Side-chain changes in a minibinder against an ACT domain-containing protein

The target, an ACT domain-containing protein from Desulfarculaceae, has the sequence: MEKERVFVVVLGKDQKGIIAQVSGLLFKHGANIEDVQQKVMDGTFVMTMLVDISDSASGSAGLRDALEELAASMGLRVMLHNEAVIKAMHRI

The starting design, a minibinder of 91 residues, has the sequence: SINYFAMGFLFDEDGNLLREVPLGLSDDRDELVEEAKKFIREVLKEKGLDPNVDLDDVSKDQFELKAGKYRIYVQIMRLNKTPEEIRKALQ

The predicted pose of the binder on its target:
Amino acid sequence: MEKERVFVVVLGKDQKGIIAQVSGLLFKHGANIEDVQQKVMDGTFVMTMLVDISDSASGSAGLRDALEELAASMGLRVMLHNEAVIKAMHRI
Amino acid sequence: SINYFAMGFLFDEDGNLLREVPLGLSDDRDELVEEAKKFIREVLKEKGLDPNVDLDDVSKDQFELKAGKYRIYVQIMRLNKTPEEIRKALQ
């Protein structure tokens, strides 16, 4: 079976603990972080992560729900983009 | 294998996200640089701003541009980093 990976984008007002909270939630759900890139722009935090969810019992929907709940509690936005969907869109 | 991912973002003057766009996945980084430049110029035209700006620095991993009351941000992310590289990025 091919890997199932998602790009997780987190953004909102910069604040302490964003990376730790998001990383901790991902590990709790059995997800593996394969890459991360982040930037703060005039107090706005933007982070993009490539996350392998192949072994996550939660699946992408369960992980999305958990990330959205965490983001809402911190006043942040989160978006997930499935790697396979991006590949399909850019090959057509 | 695919080694690069690019994203485009558009923010208003208050830092609110107006647009977030996956620009592509490619093993050819130069293709993603051109997609990022295209995104920036399309946004500038759409917002009635001069699209003839110097975009040579888009070749870097991250590029931001203040454009009128907007801020445009693009990133090109190298994939398949080593575990050590990932640990450093998370610290």

The site lies mainly on the target's β-strands, where nonpolar F7, V9, L11, M41, V46 and M79 sit among polar residues such as D35, Q37, K39, T48 and H81. A helix bearing I86 and K87 and the C-terminal tail adjoin them. The binder covers this surface with its own sheet, nearby loops and second helix.

All structures and effects on binding described here come from computational prediction, not measurement. Each variant is built on the current lead, initially the starting design, and its changes are carried forward only if it improves on that lead.

1. F9→K + L17→E alters the binder's first strand, where F9 rests on target V9, L11 and V46, and a loop, where L17 meets target L11. The predicted effect on binding is strongly unfavorable. The variant has no reliable bound arrangement, perhaps because charges are costly to bury against this nonpolar patch, though neither change is tested alone.

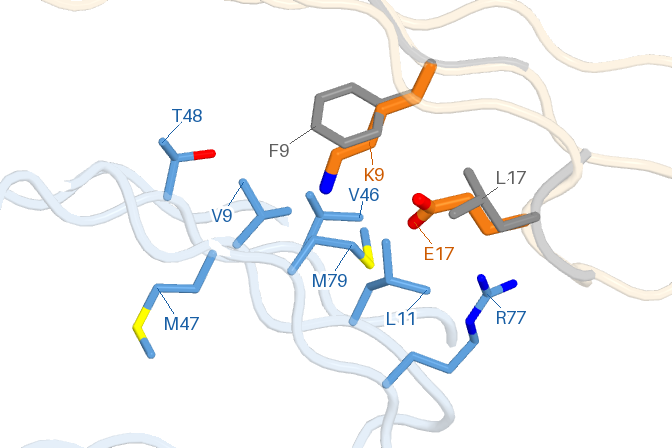
F9→K + L17→E laid onto the earlier design's pose near target V9, L11 and V46, with old side chains gray, new ones orange and target residues blue. Dashes in these pictures mark polar contacts in a single prediction; the text counts only contacts that most of the models share.

2. R71→H replaces an arginine on the binder's fourth strand that forms a salt bridge with target D42. Engagement with the target is expected to be preserved. The histidine hardly reaches D42, but binder K66 now pairs with that carboxylate and may compensate.

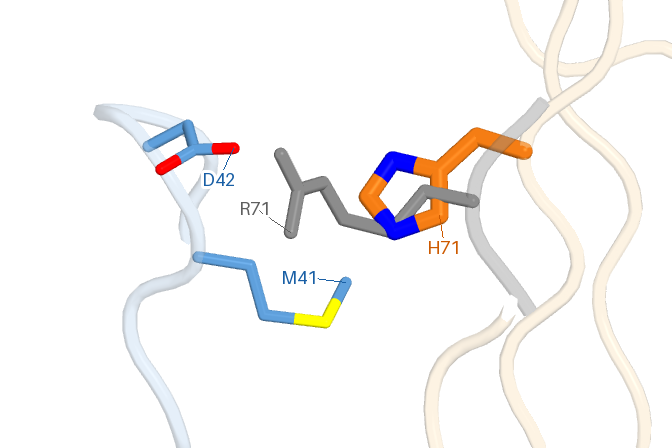
R71→H beside target M41 and D42.

3. E20→H acts on the second strand, where the glutamate lies against target M79 and H81 and hydrogen-bonds to the latter. After this change, the predicted affinity is about the same. Histidine reproduces these interactions, suggesting that a negative charge is not required here.

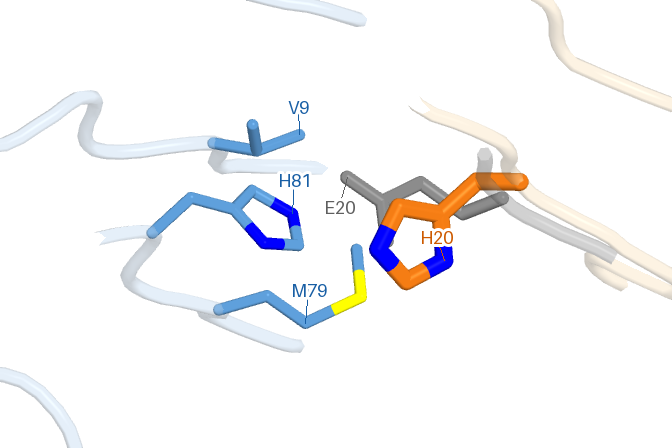
E20→H with target V9, M79 and H81.

4. A89→K lengthens a residue in the binder's second helix that only grazes target V36. The predicted effect is stronger binding, and the variant becomes the current lead. The lysine lies along target D35 and forms a salt bridge with it, so the gain plausibly comes from reaching a charge that alanine cannot.

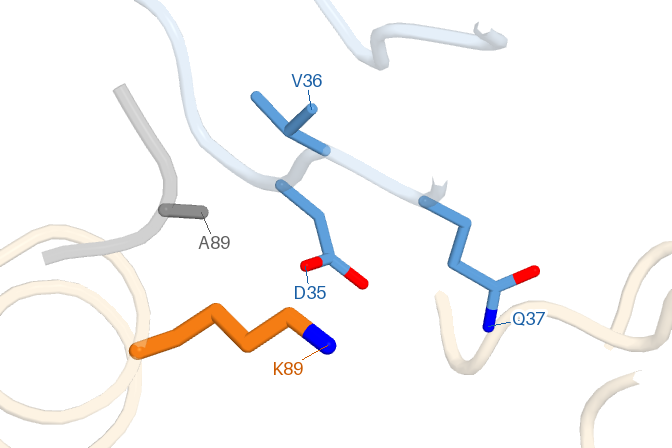
A89→K near target D35, V36 and Q37, with the old binder laid onto the new pose.

5. L17→Q + I86→K changes the loop leucine, now touching target L11 and M79, and a second-helix isoleucine that rests on target E34. The modelled association is strongly disfavored relative to the current lead. Q17 stays on L11 and hydrogen-bonds to target R77, while K86 finds no lasting partner despite its charge. Lost nonpolar packing at either position could be responsible.

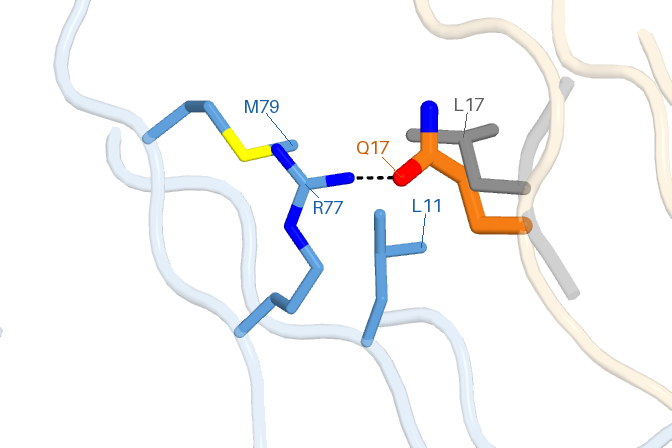
L17→Q with target L11, R77 and M79.

6. I2→Y concerns the binder's N-terminal loop, where isoleucine contacts target K87 and R91. Essentially no effect on binding is predicted. Tyrosine keeps only the K87 contact, and binder L25 loses its backbone hydrogen bonds to the target's tail, so the larger ring appears to bring no net benefit.

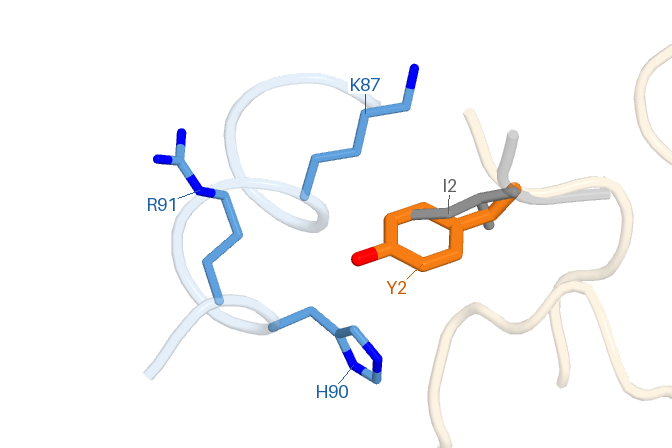
I2→Y near target K87, H90 and R91.

7. K89→M exchanges the binder lysine paired with target D35 for a neutral chain of similar length. Engagement is expected to be impaired. Methionine settles on target V36 instead, and the salt bridge is gone. Taken with the alanine comparison, this suggests that charge matters more than length at position 89.

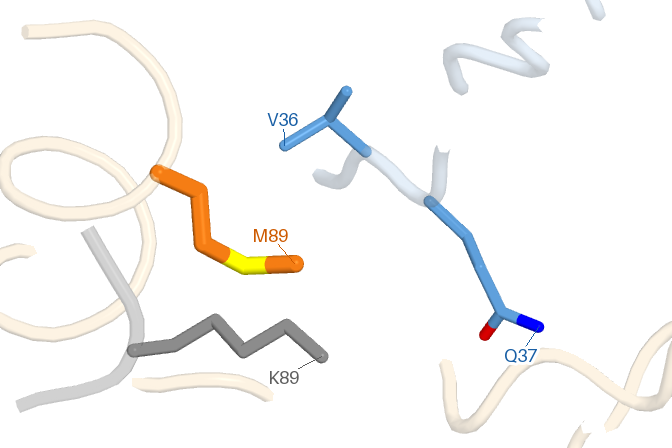
K89→M near target V36 and Q37, with the old binder laid onto the new pose.

8. E20→I returns to the binder glutamate that contacts target M79 and hydrogen-bonds to H81. The predicted affinity is much lower. Isoleucine lies against target V9 and M79 but no longer engages H81. Since histidine keeps that hydrogen bond and is tolerated, nonpolar contact seems a poor substitute for it.

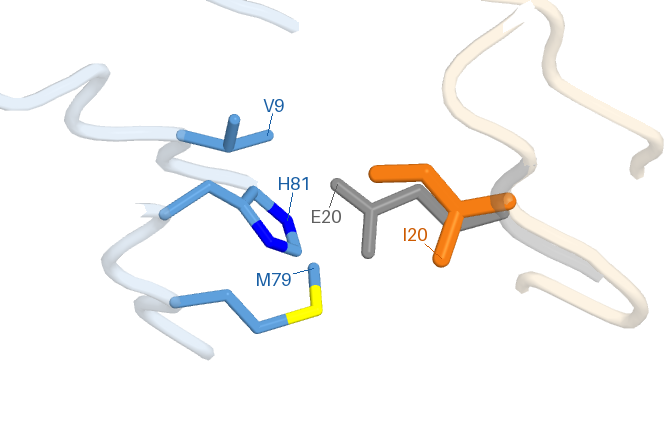
I20 in place of binder E20, with target V9, M79 and H81.

9. F11→A removes a first-strand ring that covers target M41, T44 and V46. The expected effect is much weaker binding. Alanine makes no persistent contact with the target, and presumably leaves this largely nonpolar surface uncovered.

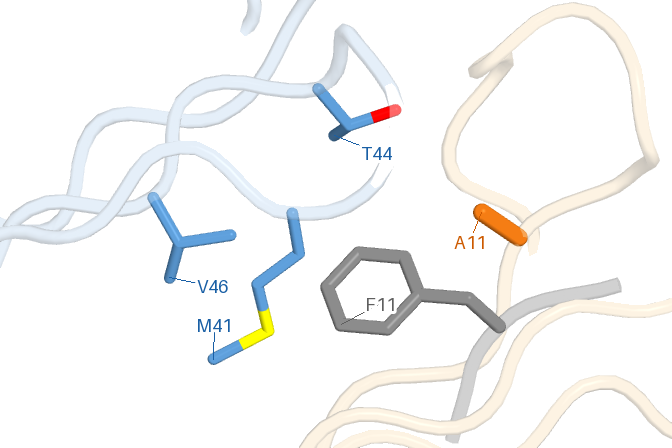
F11→A with target M41, T44 and V46.

10. F11→L + L17→N changes the same ring together with the loop leucine on target L11 and M79. The modelled association is strongly disfavored against the current lead. The new leucine retains only target M41, and the asparagine only target L11. Reduced coverage is a plausible cause, but it cannot be apportioned between the changes.

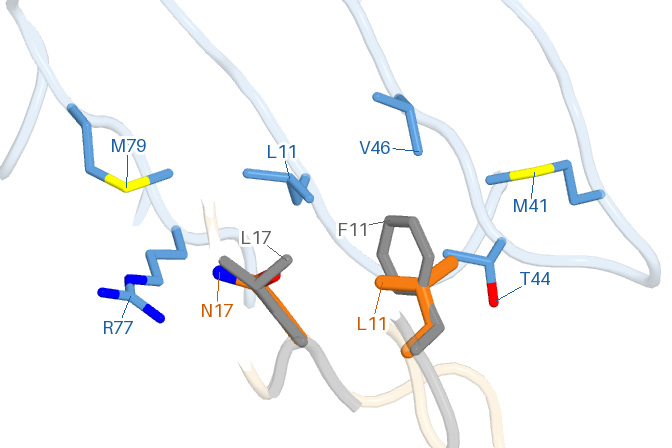
F11→L + L17→N among target L11, M41, T44, V46 and M79.

11. A67→N alters a third-strand residue that has no stable contact with the target. The prediction is no appreciable effect on binding. Asparagine also stays clear of the target, which probably explains the tolerance, although binder K66 gains a salt bridge to target D42.

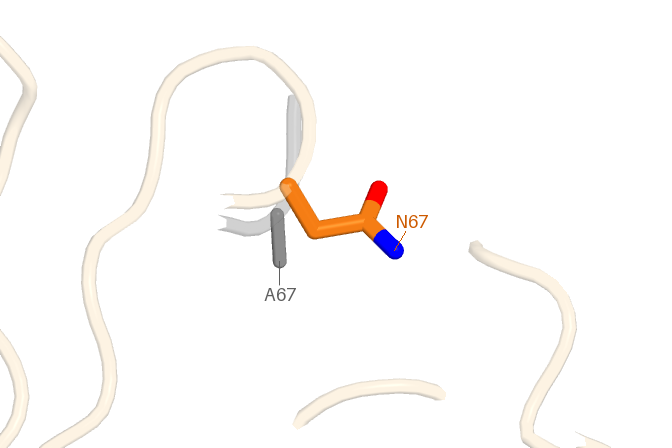
A67→N, with no target residue close enough to be drawn.

12. F11→I + L79→D replaces the ring on target M41, T44 and V46, and a loop leucine that touches target F7 and L50 and makes a backbone hydrogen bond to R5. Engagement is predicted to be preserved. I11 only brushes the target, while D79 forms a salt bridge with target R5 but approaches the like-charged E34. A gain at one position may offset a loss at the other, or isoleucine may simply suffice; the contacts do not decide this.

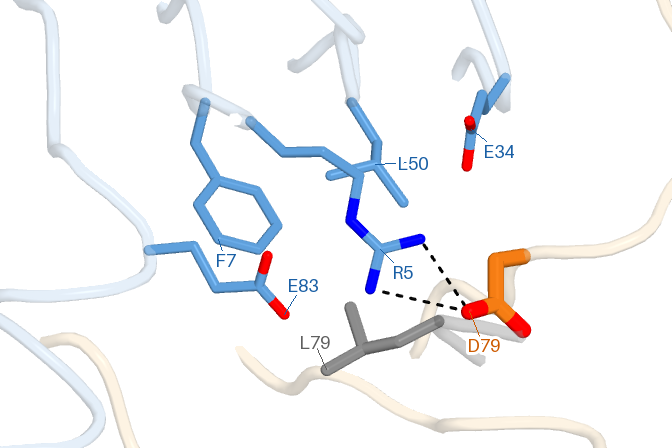
L79→D among target R5, F7, E34 and L50.

13. I2→Y + Q75→M combines the change beside target K87 and R91 with one on the fourth strand, where glutamine hydrogen-bonds to target T48. The predicted affinity is higher, and this variant becomes the current lead. Y2 contacts both basic residues and hydrogen-bonds to R91, while M75 packs against target Q37 and T48. Because the tyrosine alone is neutral, the gain probably depends on the methionine, by itself or in combination.

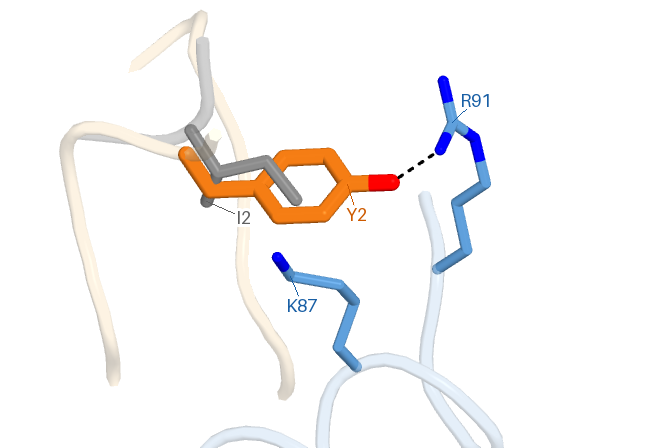
I2→Y with target K87 and R91.

14. Y73→N + M75→Q alters the fourth strand, where Y73 spans target K39, M41 and V46 and M75 meets Q37 and T48. The computed effect is much weaker binding. N73 scarcely touches M41, and Q75 regains its hydrogen bond to T48 but leaves Q37. The pair apparently gives up more in packing than that bond returns.

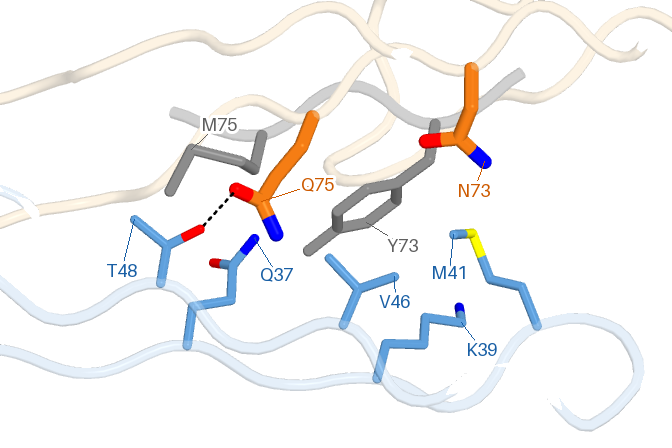
Y73→N + M75→Q with target Q37, K39, M41, V46 and T48.

15. P22→E + I86→A replaces a second-strand proline on target H81 and the helical isoleucine on target E34. The modelled association is disfavored relative to the current lead. E22 shifts to the target's own I86, the alanine loses touch with the target, and binder E20 no longer packs against H81. Either change might account for the decline.

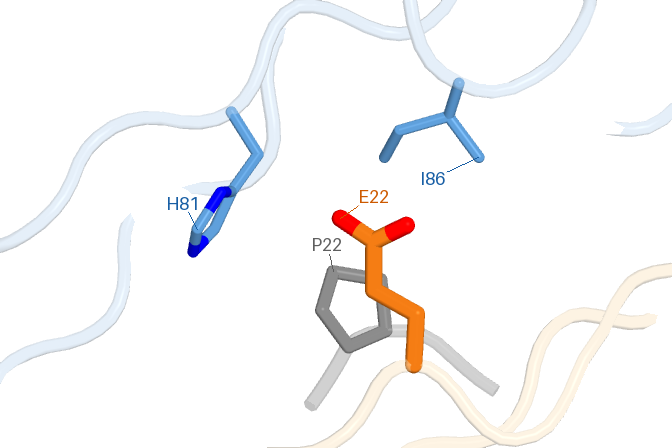
P22→E near target H81 and I86.

16. D61→E + Q62→I changes a loop aspartate that just reaches target Q37 and a third-strand glutamine that contacts Q37 and hydrogen-bonds to the backbone of target Q38. The predicted effect is strongly unfavorable. E61 gains a hydrogen bond to Q37, while I62 moves onto target K39 and M41. Losing the bond to Q38 may outweigh these additions, though the changes are not separated.

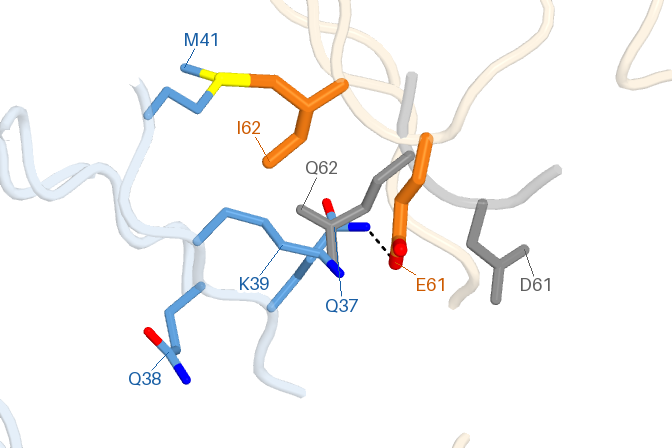
D61→E + Q62→I with target Q37, Q38, K39 and M41.

17. E20→R + E64→D alters the binder's partner for target M79 and H81, and a third-strand glutamate lying on target K39 and M41. Engagement is expected to be severely impaired. R20 keeps the hydrogen bond to H81, and D64 forms a salt bridge with K39 but leaves M41. These contacts do not readily explain so large a loss, although binder Q62 also loses its bond to target Q38.

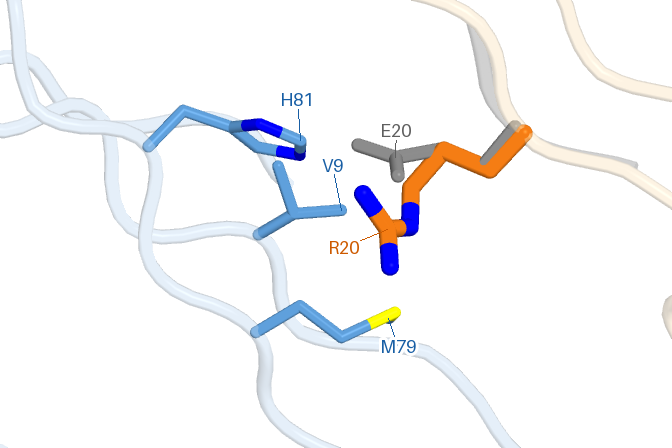
E20→R with target V9, M79 and H81.

18. Y2→R + Y73→I replaces the tyrosine on target K87 and R91 and the one on target K39, M41 and V46. The predicted affinity is much lower. R2 contacts only target H90, whereas I73 keeps the same partners as the tyrosine. Repulsion from the basic K87 and R91, or a poorer fit of isoleucine, could each contribute.

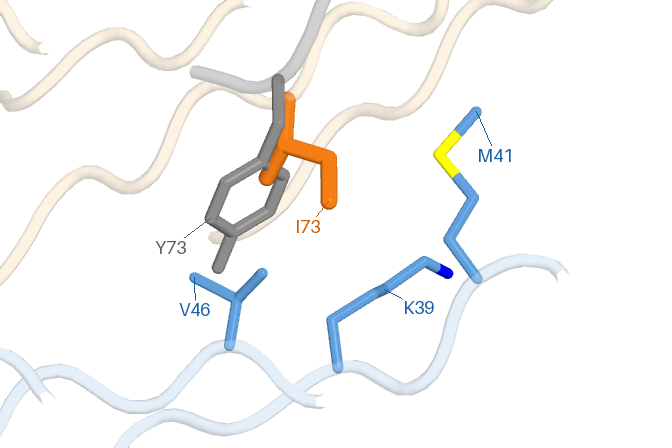
Y73→I with target K39, M41 and V46.

19. E64→K reverses the charge of the binder residue lying on target K39 and M41. The predicted effect is much weaker binding. Lysine stays on M41 and forms a salt bridge with target D42, but leaves K39, and binder I76 loses its backbone hydrogen bond to target Q37. A positive charge beside K39 may disturb the fit along this strand.

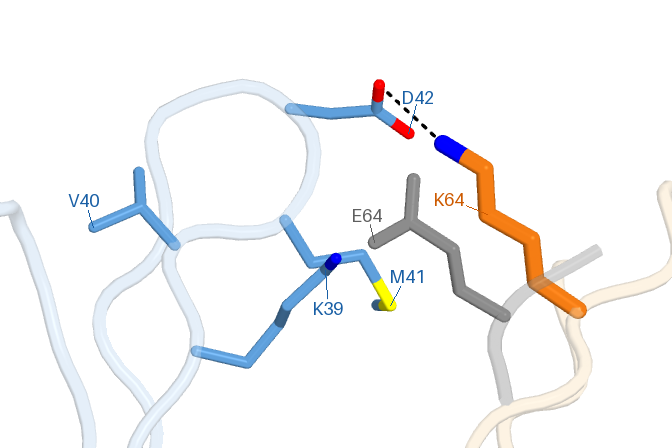
E64→K near target K39, M41 and D42.

The best design overall is variant 13, which carries I2→Y + Q75→M + A89→K. It is predicted to bind far better than the starting design, and its interface is modelled with confidence.

Its sequence is: SYNYFAMGFLFDEDGNLLREVPLGLSDDRDELVEEAKKFIREVLKEKGLDPNVDLDDVSKDQFELKAGKYRIYVMIMRLNKTPEEIRKKLQ

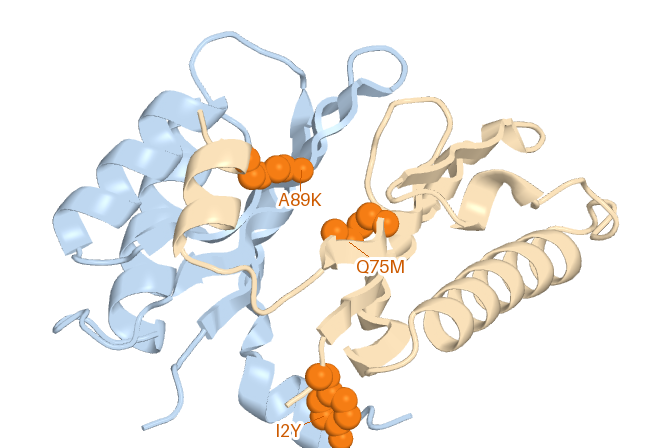
The final complex, with the target pale blue, the binder pale orange and the side chains that differ from the start as orange spheres.

The predictions favor a binder that covers the nonpolar face of the target's sheet and matches the polar groups around it. Binder F9, F11, L17 and Y73 cover target V9, L11, M41, V46 and M79. Position 11 needs more than alanine, although isoleucine is tolerated alongside L79→D. Hydrophobic or aromatic residues also appear preferable at 9, 17 and 73, as does isoleucine at 86, but that evidence comes only from paired changes. Methionine at 75, against target Q37 and T48, is favored together with tyrosine at 2.

Among the polar positions, the predictions favor lysine at binder 89 for target D35, glutamate or histidine at 20 for target H81, and glutamate at 64 beside target K39. Glutamine at 62, which bonds to the backbone of target Q38, is probably worth retaining, while positions 67 and 71 accept the changes tried. The changes to avoid are those that put charges on the nonpolar patch, strip its covering side chains, remove the partners of target D35 or H81, or place lysine beside target K39. A new salt bridge or hydrogen bond does not by itself ensure better predicted binding, especially when it displaces an existing interaction.